The target was an HTH Mu-type domain-containing protein from Pseudomonas.

Target sequence: MAIPITGASPTEVIERARQLGLSKWPIRAGRTKEGHWVHHYSITSDELIAYIDSLLVRQWKKNT

Starting minibinder: SSLEEYENFSPEEKKEFEKEERKNKKRVKKAKTYREAKEIIKEFIRKFANFGALVFKAAIELVGAFGGGDSEEVKKVLKLFAQ

The two are predicted to dock like this:
Amino acid sequence: MAIPITGASPTEVIERARQLGLSKWPIRAGRTKEGHWVHHYSITSDELIAYIDSLLVRQWKKNT
Amino acid sequence: SSLEEYENFSPEEKKEFEKEERKNKKRVKKAKTYREAKEIIKEFIRKFANFGALVFKAAIELVGAFGGGDSEEVKKVLKLFAQ
């Protein structure tokens, strides 16, 4: 699946993507109609499940 | 800027997705272990994998429902989508 991440600069977009576990190269880059930067990242269902698992474990440890 | 860049679905498909998201949010809220919550969210992701960014965001929202729904980390992560 393709995930668009936007920001005011390419550096901001890369940092936002990193915080979502999207540390690989984008498959597309461009601008929105509003003039913001956008990168598109490819992620598989298994990669998304792995990211979700990491969030759940952190949330579960916080509650225990 | 338009959700059309991120979804290409009929009103019926979108309505089914939203209904399933609400149902699974309740299931995750009742889950007693992270493993139970993971299985619910995994099934949802696989069922709606073709929904792209919508399923990614919704899966994070489901994580937020686990353990009483008070996750500041999940709120921060969701802000990355809203901007």

All structures and binding effects described here were computed rather than measured, and they may be mistaken.

The first variant combined E73Q with L80M and was a poorer predicted binder than the starting design. In the binder's fourth helix, Q73 still lay against target R58 and reached L55, but lacked the charge for the old salt bridge. M80 kept the leucine's contacts with target R16, Q19 and L20 and added backbone hydrogen bonding to T6, while binder F81 left target L20. Either replacement could have been responsible.

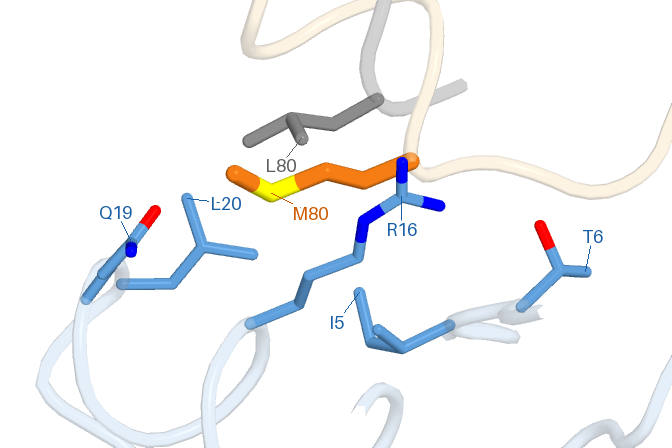
L80M beside target T6, R16, Q19 and L20, with the old side chain in gray, the new one in orange and target residues in blue. The close-ups each come from a single predicted structure, whose polar contacts are dashed; the description keeps to bonds found in a majority of the models.

I45Y, in the second helix, was predicted to destabilize the complex severely. The isoleucine had nestled against target S45, L48 and I49. Tyrosine reached target M1 and hydrogen-bonded to S45 but gave up I49, and neighbouring binder R46 lost its hold on target D46 and I49. The ring was probably too bulky for this spot.

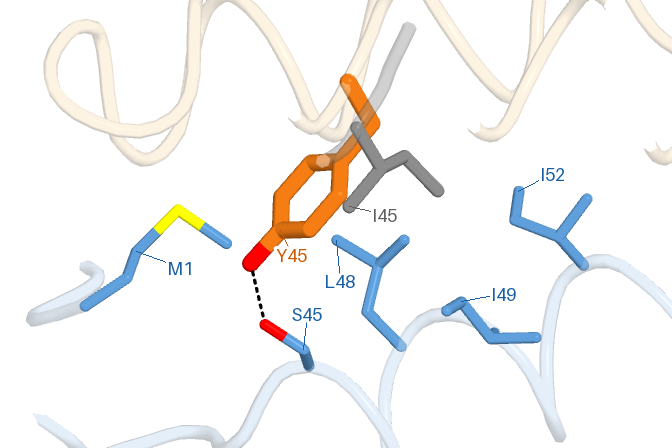
I45Y with target M1, S45, L48, I49 and I52.

K42I made essentially no difference in silico, and the starting design remained the current lead. Both side chains rested on target I49, suggesting that the lysine had contributed its hydrocarbon stem more than its charge.

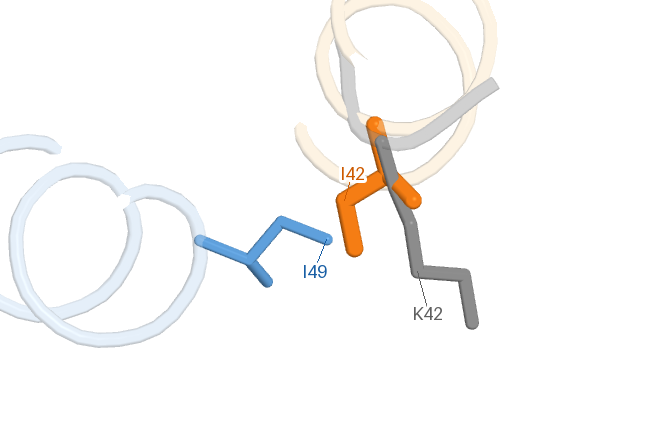
K42I next to target I49.

Y6F together with Y34R was predicted to be harmless, though no improvement. Binder position 6, in a loop, had no lasting target contact with either ring. In the second helix, R34 retained the tyrosine's contacts with target L56 and V57 and exchanged W60 for a salt bridge to D53, possibly an even trade.

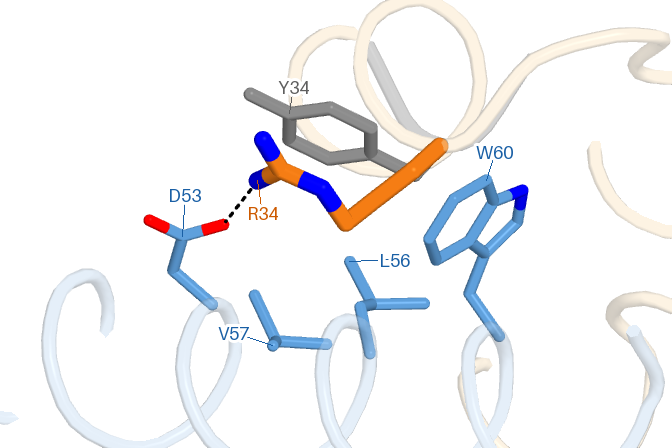
Y34R with target D53, L56, V57 and W60.

The pair A59M and V63M gave a far poorer predicted binder. In the third helix, A59 had sat against target I52, and V63 against I52, L55 and L56. The variant could not be placed reliably on the target, so its contacts were unknown. Two long side chains may have overfilled a close-fitting surface.

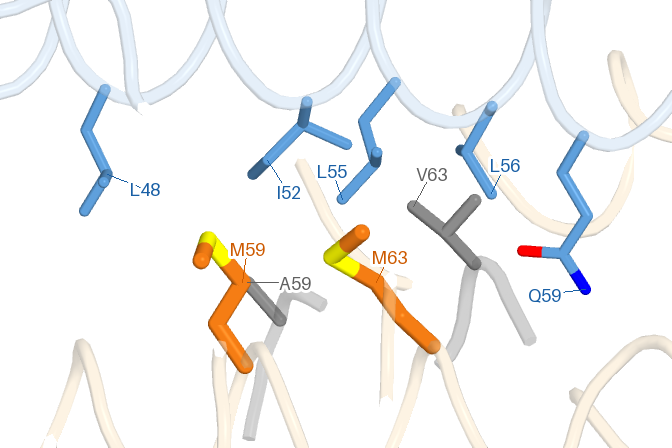
V63M and A59M with target L48, I52, L55, L56 and Q59.

With R46W, predicted binding stayed about level. Tryptophan preserved this second-helix position's contact with target I49 but gave up the salt bridge to D46, which therefore appeared dispensable.

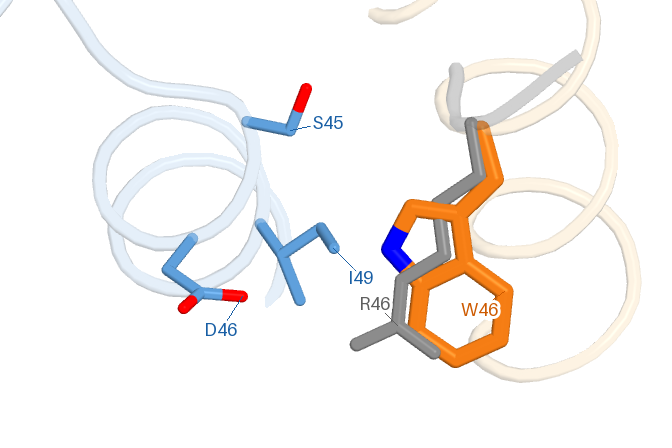
R46W beside target S45, D46 and I49.

A59I underperformed badly in silico, and no trustworthy bound arrangement emerged. Here the replacement of the alanine facing target I52 was enough on its own. Since both variants with a larger residue at 59 fared so poorly, the likely explanation was a lack of room between the helices.

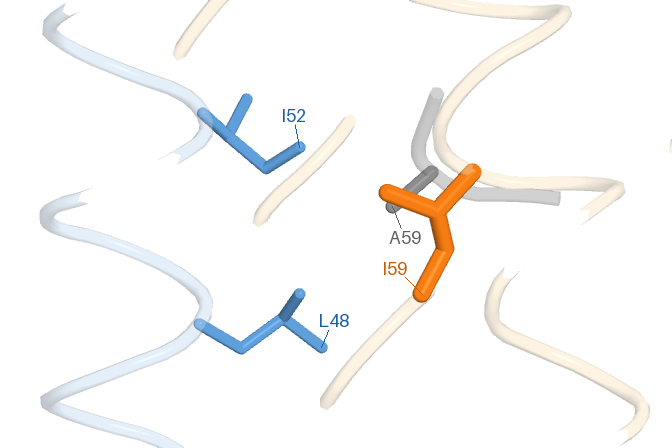
A59I with target L48 and I52.

A37K with L80F was predicted to be harmful. In the second helix, A37 had only grazed target L56, and lysine found no steady partner. F80, like M80 earlier, kept target R16, Q19 and L20 and added backbone hydrogen bonding to T6. Among other shifts, binder I41 and I60 lost target I52 and L55, respectively. Neither variant at position 80 had gained from reaching T6, although each carried a second replacement that obscured the cause.

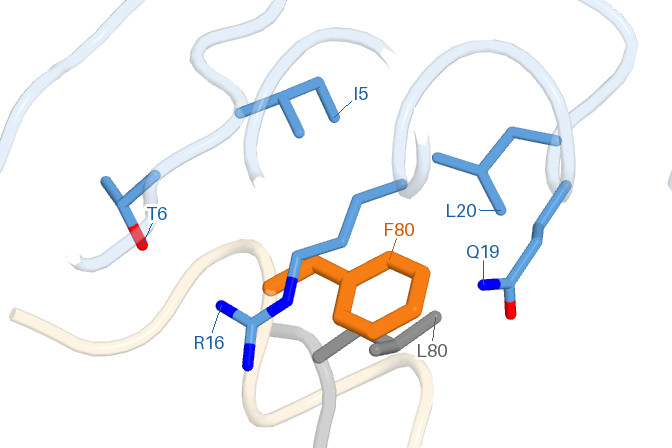
L80F with target I5, T6, R16, Q19 and L20.

Combining R46K and F66Y left the predicted stability of the complex much the same. K46 stayed on target I49 without the D46 salt bridge, again suggesting that the bridge mattered little. In the loop after the third helix, Y66 maintained the phenylalanine's packing on target L56 and W60 and its hydrogen bond to Q59, and added one to N63. Binder V63 meanwhile lost its hydrogen bond to target Q59.

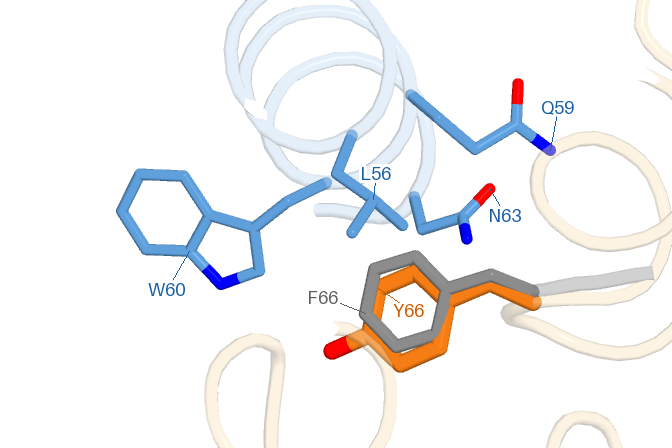
F66Y with target L56, Q59, W60 and N63.

A82P outperformed the starting design in silico and became the current lead. Neither alanine nor proline made a persistent target contact from this position in the binder's tail. Elsewhere, binder Y6, F56 and E73 picked up target H40, L22 and L55, respectively, but those contacts had also appeared in variants that did not improve. Proline restricts the backbone and may have steadied the tail; the contacts themselves did not explain the gain.

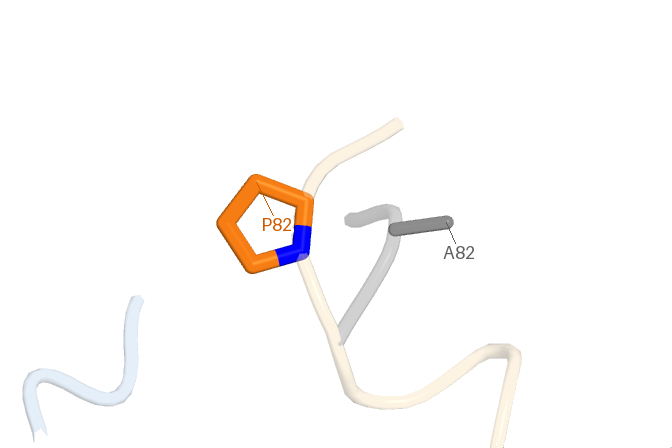
A82P, with no target residue near enough to be drawn.

On this new background, K38V plus S71D was predicted to destabilize the complex, and neither was kept. Valine, in the second helix, touched target D53 and L56 but could not reproduce the lysine's salt bridge to D53. In the loop before the fourth helix, D71 swapped the serine's hydrogen bond to target Q59 for simple contact and formed a salt bridge with K62. The new ion pair apparently did not repay the losses, whichever mattered more.

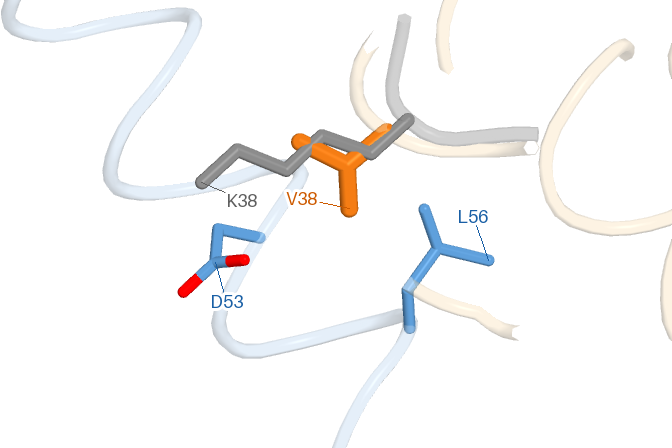
K38V beside target D53 and L56.

F56M with K76R yielded a better predicted binder, and both joined A82P in the current lead. From the third helix, M56 occupied the phenylalanine's hydrophobic site among target I3, L20, L48 and Y51, though without touching L22. Position 76, in the fourth helix, had no steady contact before or after. Binder P82 now settled against target P4 and T6, and K38 regained target L56. A flexible methionine may have fitted more comfortably than a rigid ring, but the credit could not be assigned to either replacement alone.

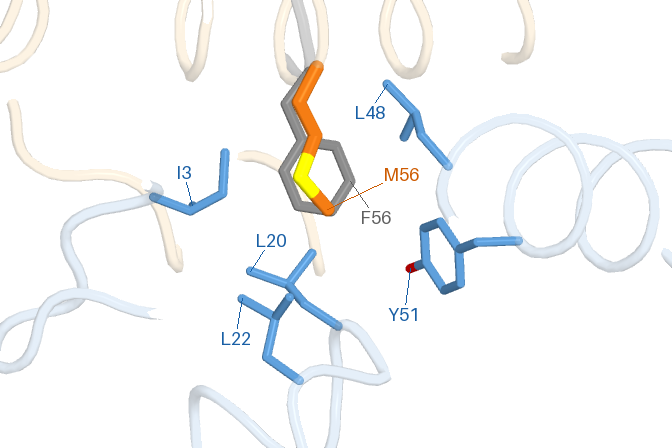
F56M among target I3, L20, L22, L48 and Y51.

A49S underperformed the current lead in silico. Both residues merely brushed target M1 and S45 from the second helix, so the contacts offered no explanation. Serine's weaker preference for helices was one possibility.

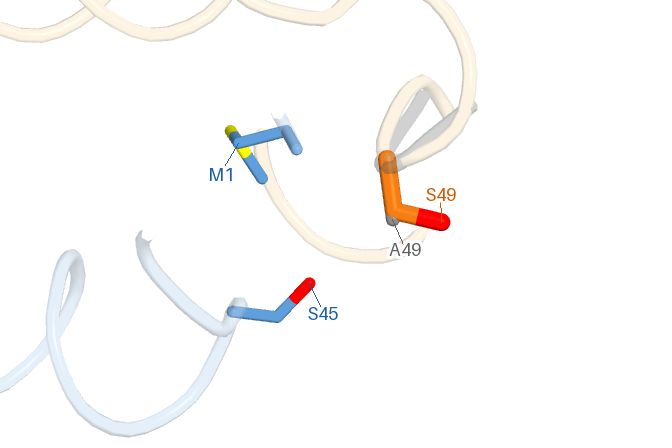
A49S near target M1 and S45.

M56L was predicted to be very harmful. Leucine held on to target I3 and L48 but lost L20 and Y51, and binder K79 lost its backbone hydrogen bond to target R16. Phenylalanine and methionine had each spanned all these hydrophobic partners, so the site seemed to require reach as well as a nonpolar side chain.

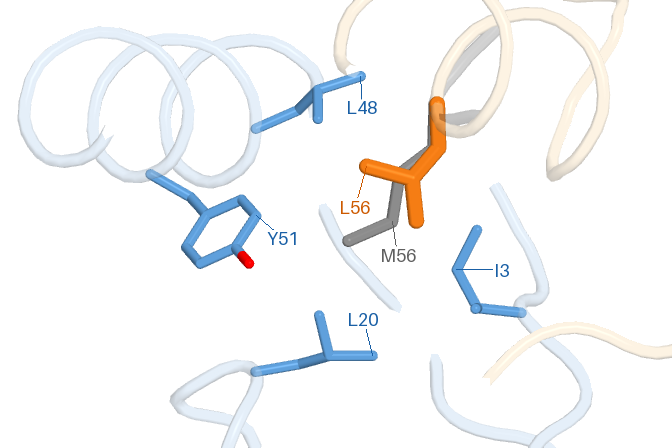
M56L among target I3, L20, L48 and Y51.

G64N and K79N together were predicted to weaken the complex greatly. G64, in the third helix, had just skimmed target Q59, and asparagine made no stable contact there. N79, in the fourth helix, preserved the backbone hydrogen bond to target R16. However, binder F66 lost its hydrogen bond to target Q59, and E73 and P82 slipped off target L55 and T6, respectively. Replacing glycine may have disturbed the turn that followed it, but the effect of K79N could not be separated out.

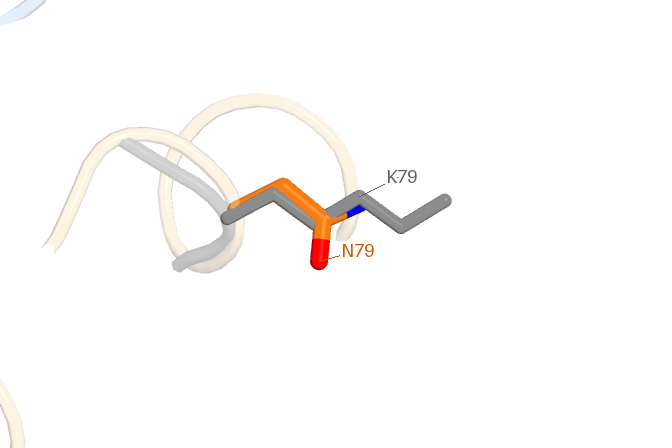
K79N, with no target residue within drawing range.

V77L was predicted to stabilize the complex and was carried forward. From the fourth helix, valine had only just reached target Q19, L20 and Y51, whereas the longer leucine packed against L20 and L55. Binder E73 left target L55 and V55 left target M1, while binder S1 gained a hydrogen bond to target E34. The extra carbon most likely filled a gap beside the hydrophobic site used by M56.

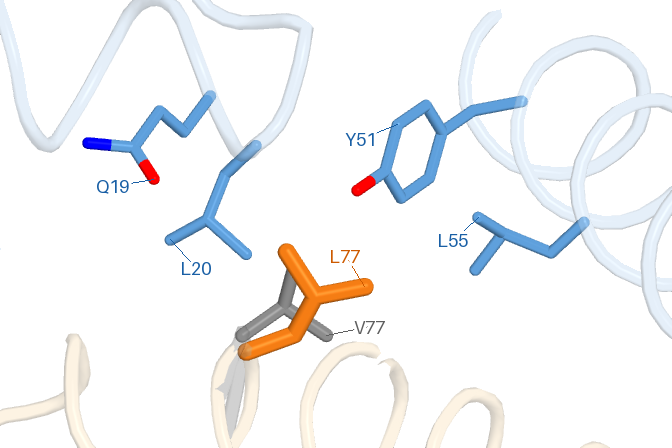
V77L with target Q19, L20, Y51 and L55.

This variant, carrying F56M, K76R, V77L and A82P, was the best overall and a far better predicted binder than the starting design. In its confidently modelled complex, binder M56 also reached target L22, and R76 hydrogen-bonded to target Q19.

Final design: SSLEEYENFSPEEKKEFEKEERKNKKRVKKAKTYREAKEIIKEFIRKFANFGALVMKAAIELVGAFGGGDSEEVKRLLKLFPQ

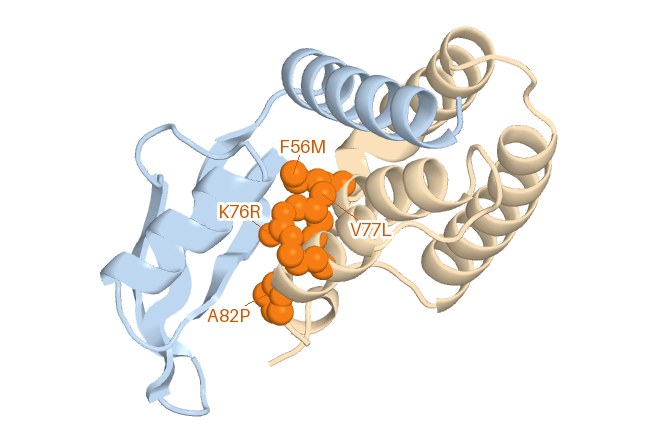
The whole final complex, with the target in pale blue, the binder in pale orange and side chains differing from the start as orange spheres.

Taken together, the predictions favored carefully sized hydrophobic side chains against two adjoining target surfaces. Along the target helix bearing L48, I49, I52, L55, L56 and W60, the interface rested on binder Y34, I41, I45, A59, V63 and F66. Position 45 preferred isoleucine to tyrosine, position 59 needed to stay small, and position 66 appeared to accept either phenylalanine or tyrosine. At the patch formed by target I3, L20, L48 and Y51, position 56 needed the reach of methionine or phenylalanine, and nearby position 77 did better with leucine than valine. Binder L80 on target L20 and proline in the tail completed the favored arrangement.

Around this core, the predictions tolerated losing the charge at binder positions 42 and 46, where the substitutes still covered target I49. They supported keeping binder K38 opposite target D53, S71 opposite Q59 and E73 opposite R58, along with binder G64, although that evidence came only from paired replacements. The changes to avoid were bulk at 45 or 59, leucine at 56 and serine at 49, and a new hydrogen bond or salt bridge was not by itself a sign of better predicted binding.